Target, arsenate reductase from Aliicoccus persicus: MVKIYGYKKCSTCMKAKKFLSENNKDVTFIDMVEDRLDKDTISDVIAQSGEDIDSFFNTRGKKFKELELKDKLPAMSDDEKLDVLASDGMLIKRPITVSRDAVVIGFNENTYRETFKL

Starting design, a 91-residue minibinder: NKELEEKIREVREKRERVKEFFREPKRKLYFRFKRIMEKLGENSPEGRKAKAIYKAAMSIVKRIQREFREKLNEKLRELKEELERRRRRRQ

Modelled complex:
């Protein structure tokens, strides 16, 4: 069973859902923009990935630019960054695909095949 | 300028190695904690104590990684500024 955190209006997110479903994965899609994620969920995904929390920000997004986060992030603590990510799902990179053993940021067919043994 | 450009490349490579070095320790801490929670339960006194220890250990690992990252970013900034100064003197 695989979870996809995304946005129903994001075409890349829907491509990821379609790709995994067509490769016989049991997919649960979670719209993190309309159903905002709590801090504990975000924190768990980041910890499972082993990546820096900065890697999870949608830096090309309109909301990220409007909040001027490029200049503010270097001075923020991890807890402050979690608060910001939890405040608006548009700030989180999408899609994020989570299984028991792996986290994949973004959609890439080769990465999905290798990671989920398709 | 060739010397400075090589130093910049070396610092960038070191930044990537730092990220890679810390990825697996953070993942290992997380999975070890999850296995402990499966056995103890989150709401037991033993589970809450184990959670506190995990949070402290993870905070230490993250702080150490942040310190390395910040030092490398400062070094990179200094090198880029010096390279820019040398290029302006030639023009």
């Amino acid at each position: 069973m695989v979870k996809i955190y995304g946005y129903k209006k994001c075409s890349t997110c829907m491509k990821a859902k379609k790709f995994l479903s067509e490769n016989n994965k049991d997919v649960t899609f979670i719209d993190m923009v309309e159903d905002r994620l709590d801090k504990d969920t975000i924190s768990d995904v980041i910890a499972q990935s082993g990546e820096d929390i900065d890697s999870f920000f949608n830096t090309r997004g309109k909301k990220f630019k409007e909040l001027e986060l490029k200049d503010k992030l270097p001075a923020m603590s991890d807890d402050e960054k979690l608060d910001v990510l939890a405040s608006d799902g548009m700030l989180i990179k999408r899609p994020i695909t989570v299984s028991r053993d792996a986290v994949v940021i973004g959609f890439n067919e080769n990465t999905y095949r290798e990671t989920f043994k398709l | 300028n060739k010397e400075l450009e090589e130093k910049i490349r070396e610092v960038r490579e070191k930044r990537e190695r730092v990220k890679e070095f810390f990825r697996e320790p953070k993942r290992k801490l997380y999975f070890r904690f999850k296995r402990i929670m499966e056995k103890l339960g989150e709401n037991s006194p033993e589970g809450r104590k184990a959670k506190a220890i995990y949070k402290a250990a993870m905070s230490i690992v993250k702080r150490i990684q942040r310190e390395f990252r910040e030092k490398l970013n400062e070094k990179l900034r200094e090198l880029k500024e010096e390279l820019e100064r040398r290029r302006r003197r030639r023009q």

The target's site is largely acidic. Its helices supply Asp40, Asp44, Ala47, Gln48, Ser49, Asp54, Asp78 and Lys81, and its loops supply Gly50, Glu51, Asp52, Arg100 and Asp101. Every structure and outcome here is a computed prediction, not a measurement. All substitutions are in the binder, and each round is compared with the running best.

## Round 1: Positions 27 and 65

Problem: What do R27E in helix 1 and Q65N in helix 2 do?

Solution: Predicted affinity is far lower, and both are dropped. Binder Arg27 had hydrogen-bonded to the backbone of target Gln48 and Asp101, while Gln65 only grazed target Asp52. The variant has no reliable pose, but glutamate plausibly suits this acidic neighbourhood poorly.

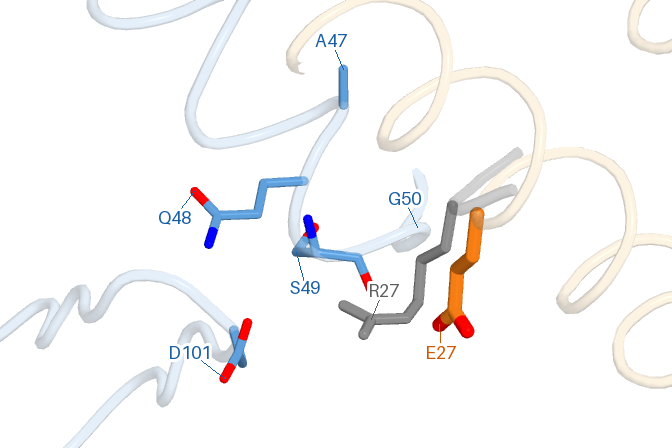
R27E overlaid on the earlier pose near target Gln48 and Asp101, with the old side chain gray, the new one orange and target residues blue. Dashes in these pictures mark polar contacts in a single prediction; the description keeps to bonds found in a majority of the models.

## Round 2: Positions 23 and 69

Problem: How do R23K and R69K, one in each helix, fare?

Solution: The modelled interface improves, and both stay. Binder Lys23 keeps the salt bridge to target Glu51 and now also packs against it. Lys69 bridges to target Asp54 as well as Asp52, although binder Lys26 loses its Asp52 bridge. Flexible lysines may fit these carboxylates better.

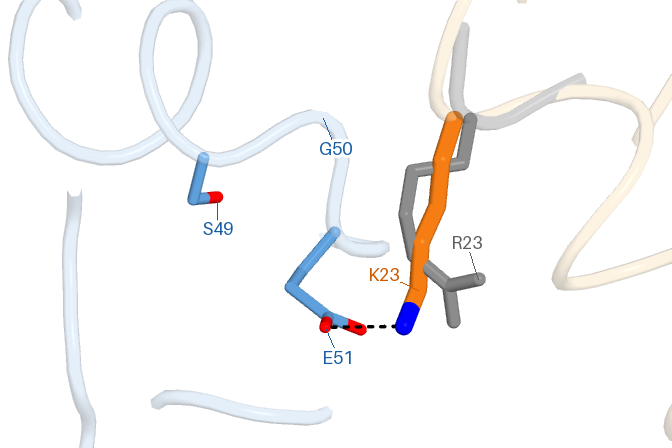
R23K beside target Ser49, Gly50 and Glu51.

## Round 3: Positions 27, 30, 31 and 54

Problem: What follows from R27Q, Y30A and F31Y in helix 1, with Y54N in helix 2?

Solution: The set is predicted to weaken binding greatly and is discarded. Binder Tyr30 had rested on target Ala47 and Gln48, and Phe31 on Gln48. Alanine's loss of aromatic surface is a possible cause, though four changes and no dependable pose leave that open.

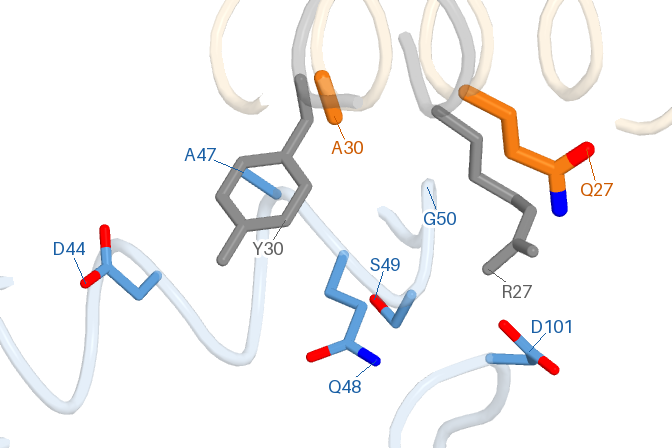
R27Q and Y30A overlaid on the earlier pose near target Asp44, Ala47 and Gln48.

## Round 4: Positions 22, 23 and 31

Problem: Where do F22L, K23A and F31E take helix 1?

Solution: The variant underperforms badly in silico and is set aside, with no convincing placement. Alanine cannot make binder Lys23's bridge to target Glu51, and glutamate puts a charge where Phe31 met target Gln48. Either could matter.

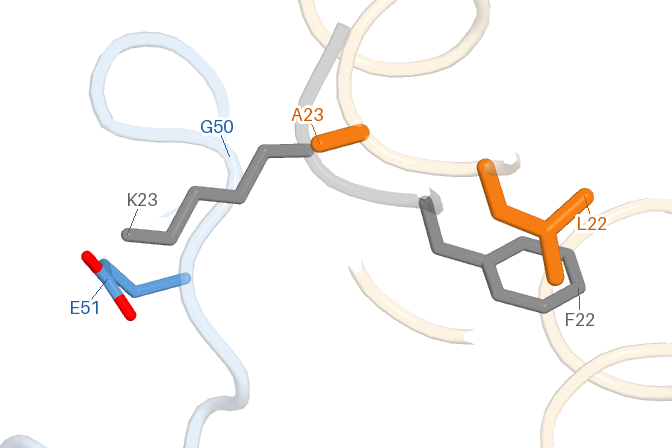
K23A and F22L overlaid on the earlier pose beside target Gly50 and Glu51.

## Round 5: Positions 19 and 34

Problem: What about K19R and K34R, both in helix 1?

Solution: Predicted affinity is higher, so both carry forward. Neither lysine had a lasting target contact. Binder Arg19 now forms a salt bridge with target Glu51, perhaps through its longer reach, while Arg34 remains unengaged.

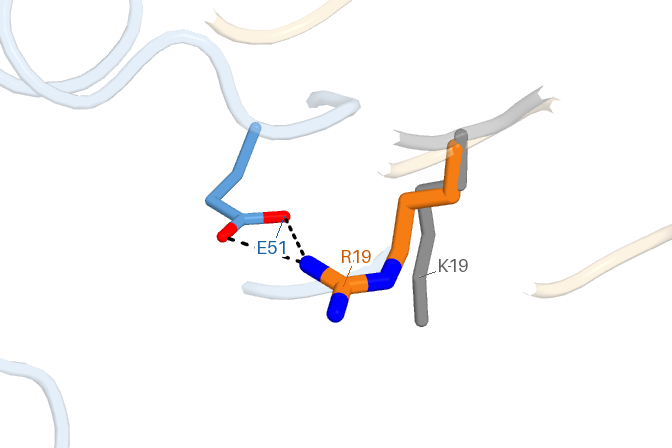
K19R with target Glu51.

## Round 6: Positions 22, 24 and 27

Problem: How does helix 1 respond to F22Y, E24P and R27Q?

Solution: The modelled interaction gets stronger, and all three are kept. Binder Gln27 hydrogen-bonds to the backbone of target Gln48 and Ser49, where arginine reached Gln48 and Asp101, and still packs on Ser49 and Gly50. Tyr22 and Pro24 make no persistent contact. A neutral hydrogen-bond donor seems sufficient at 27, suggesting that round 3 suffered from its other substitutions.

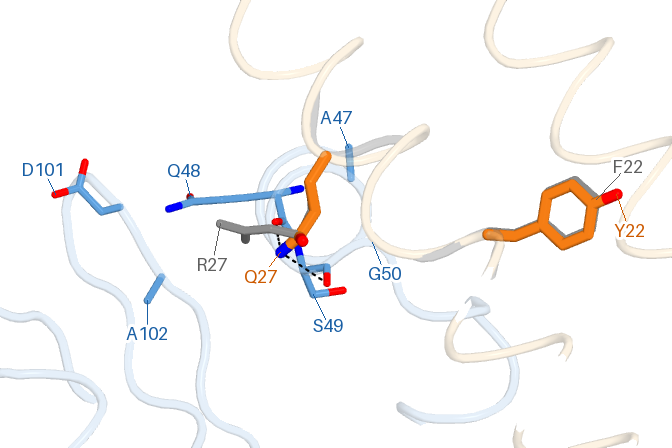
R27Q and F22Y near target Gln48, Ser49 and Gly50.

## Round 7: Positions 35 and 55

Problem: What comes of R35D in helix 1 and K55R in helix 2?

Solution: The pair outperforms the running best in silico and is adopted. Binder Asp35 only brushes target Arg100, and Arg55 has no stable contact. However, binder Arg34 now packs on Arg100 and Glu38 forms a salt bridge with it. Reversing the charge at 35 may let this basic target residue approach.

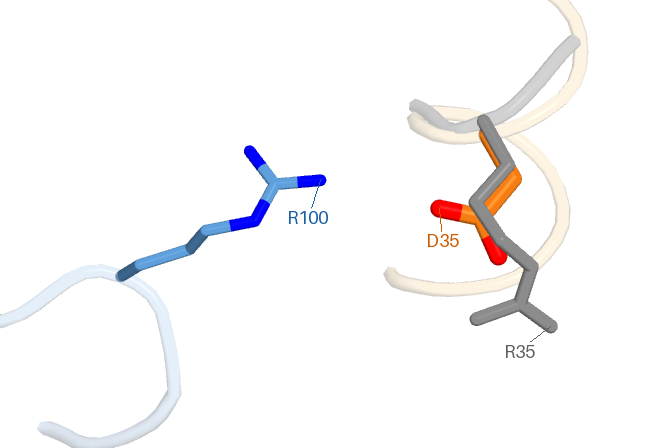
R35D near target Arg100.

## Round 8: Positions 41 and 42

Problem: Do G41P and E42P, in the binder's loop, make a difference?

Solution: Predicted affinity is about the same, and neither is kept. Both positions lack steady target contacts before and after. Binder Tyr30 gains packing on target Asp44, without evident benefit.

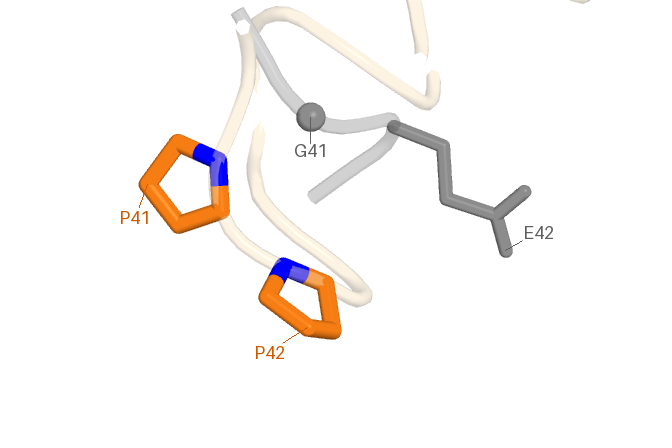
G41P and E42P, with no target residue close enough to draw.

## Round 9: Positions 54 and 66

Problem: What happens with Y54M and R66N in helix 2?

Solution: The modelled interface holds level, so the running best stands. Binder position 66 loses its salt bridge to target Asp78, and Gln27 its hydrogen bond to target Gln48. New bridges, from binder Lys51 to target Asp44 and binder Arg55 to target Asp40, may compensate.

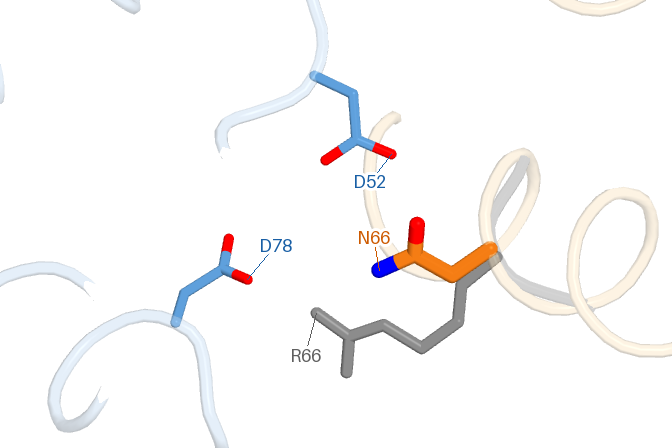
R66N with target Asp52 and Asp78.

## Round 10: Positions 9, 12, 62 and 66

Problem: What if R9A and R12E in helix 1 join K62I and R66N in helix 2?

Solution: Together they are predicted to strengthen binding, and all carry forward. Two salt bridges to target Asp78 give way to packing by binder Ile62 and a hydrogen bond from Asn66, so Asp78 apparently needs no charged partner. Binder Arg55 gains a bridge to target Asp40 and Tyr30 packs on target Asp44, though Lys69 nears the like-charged target Lys81. Positions 9 and 12 make no lasting contact, and no single substitution can take the credit.

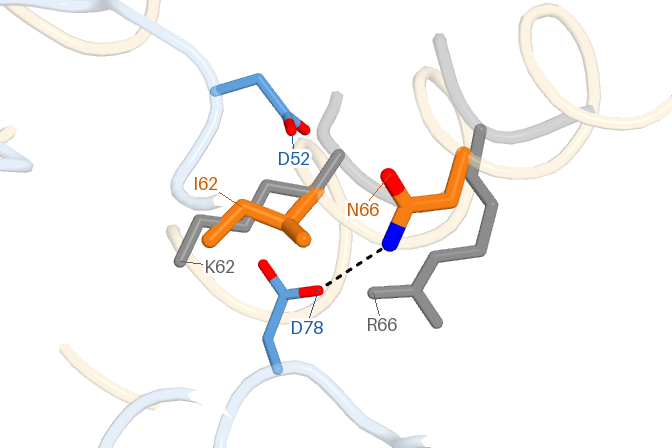
R66N and K62I with target Asp52 and Asp78.

## Round 11: Positions 29 and 65

Problem: How do L29A in helix 1 and Q65N in helix 2 compare?

Solution: The modelled interaction gets weaker, and both are dropped. Binder Asn65 gains a hydrogen bond to target Asp52, but Arg55 loses its bridge to target Asp40. Leu29 had no steady target contact, so any effect there is probably indirect.

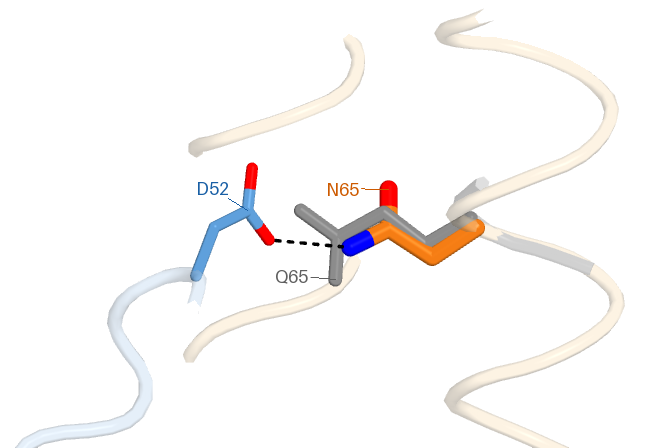
Q65N beside target Asp52.

## Round 12: Positions 39 and 65

Problem: And Q65N paired with K39L in helix 1?

Solution: The modelled interface deteriorates, leaving the running best in place. Neither position engages the target, yet binder Lys69 loses its bridge to target Asp54 and moves away from target Lys81. Every variant carrying Q65N has fared worse, although it never appears alone.

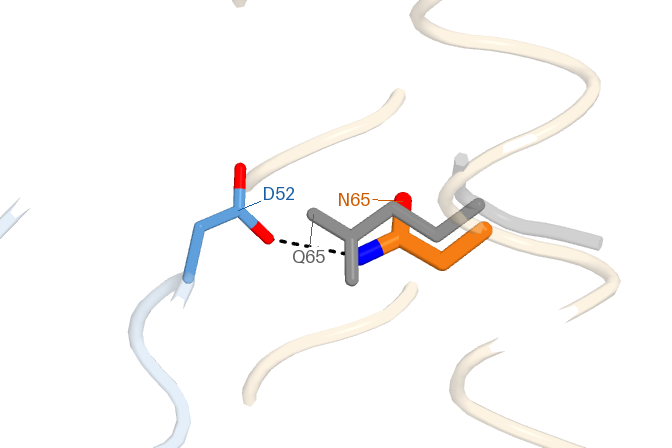
Q65N with target Asp52.

## Round 13: Positions 22, 34, 35 and 51

Problem: What is the effect of Y22W, R34Y and D35L in helix 1, plus K51R in helix 2?

Solution: Predicted affinity is much lower, and none stays. Binder Tyr34 packs on target Arg100 but lacks arginine's hydrogen bond to its backbone, and Leu35 loses touch with it. Binder Phe31 slips off target Gln48 and Asp101, and Ile62 off target Asp78. These losses seem to outweigh a new bridge from binder Arg51 to target Asp44.

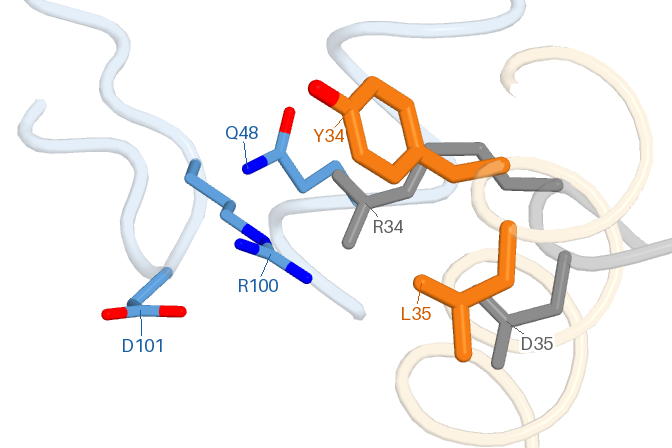
R34Y and D35L near target Gln48, Arg100 and Asp101.

## Round 14: Positions 26 and 38

Problem: How do K26Q and E38M play out in helix 1?

Solution: They are predicted to weaken binding sharply and are rejected. Binder Lys26 had hydrogen-bonded to the backbone of target Gly50 and Glu51, and Glu38 had paired with target Arg100. No trustworthy pose emerges, and losing either charge could be responsible.

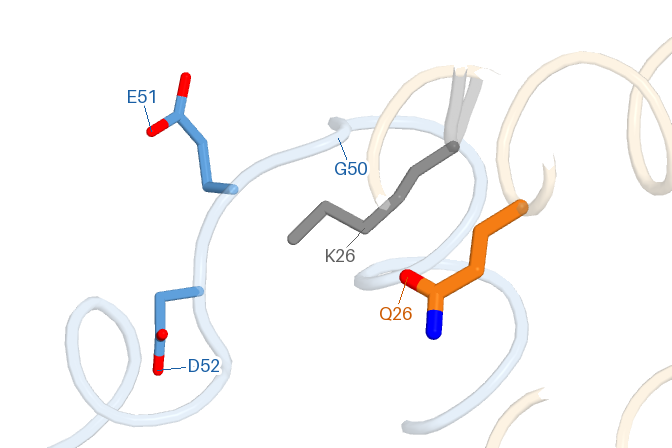
K26Q overlaid on the earlier pose beside target Gly50, Glu51 and Asp52.

## Round 15: Positions 70 and 73

Problem: What do E70A and N73A change in helix 2?

Solution: The variant performs comparably in silico and is not adopted. Neither position holds a target contact in either form, and added packing of binder Lys69 on target Asp52 brings no clear gain.

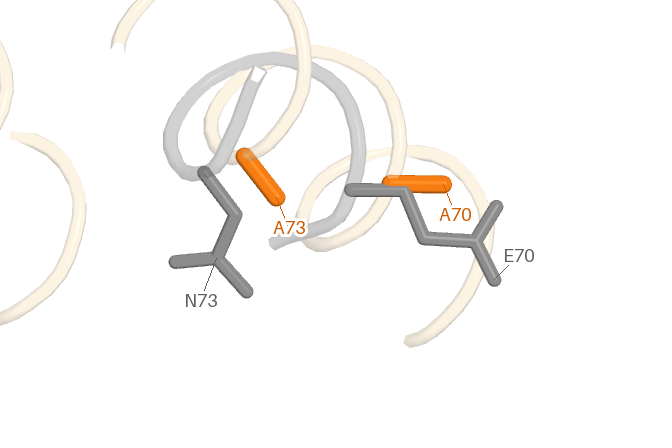
E70A and N73A, with no target residue near enough to show.

## Round 16: Positions 26, 30 and 66

Problem: What results from K26F and Y30V in helix 1, with N66Q in helix 2?

Solution: The modelled interaction gets far weaker, with no settled pose, and the set is dropped. Phenylalanine cannot offer binder Lys26's side-chain hydrogen bonds. Valine probably covers less of target Asp44, Ala47 and Gln48 than Tyr30, and glutamine may misalign the hydrogen bond to target Asp78. Their shares cannot be separated.

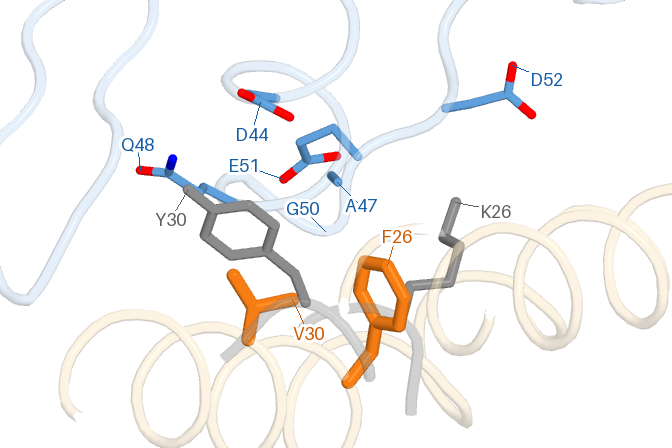
K26F and Y30V overlaid on the earlier pose near target Ala47, Gln48 and Gly50.

## What the target wants

The best design comes from round 10, with a confidently modelled interface and predicted affinity far higher than at the start.

Final design: NKELEEKIAEVEEKRERVREFYKPPKQKLYFRFRDIMEKLGENSPEGRKAKAIYRAAMSIVIRIQNEFKEKLNEKLRELKEELERRRRRRQ

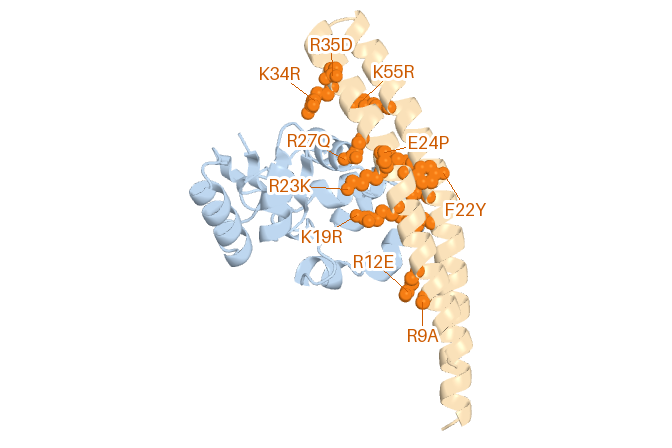
The final complex, with the target pale blue, the binder pale orange and side chains that differ from the start as orange spheres.

The predictions favor a first helix that follows the target from Asp44 to Glu51. Binder Lys26 and Gln27 hydrogen-bond to its backbone, aromatic Tyr30 and Phe31 cover Gln48 and its surroundings, and basic Arg19 and Lys23 pair with Glu51. At target Arg100, the favored arrangement is a backbone hydrogen bond from binder Arg34, with acidic residues at 35 and 38.

On helix 2, the predictions favor basic Arg55 and Lys69 facing target Asp40, Asp52 and Asp54, with nonpolar Ile62 and neutral, polar Asn66 at target Asp78.

They argue against acids at binder positions 27 and 31, small side chains at 30, asparagine at 65, and removing the charges at 23, 26, 34, 35 or 38. Each warning comes from combined substitutions, so it remains an inference.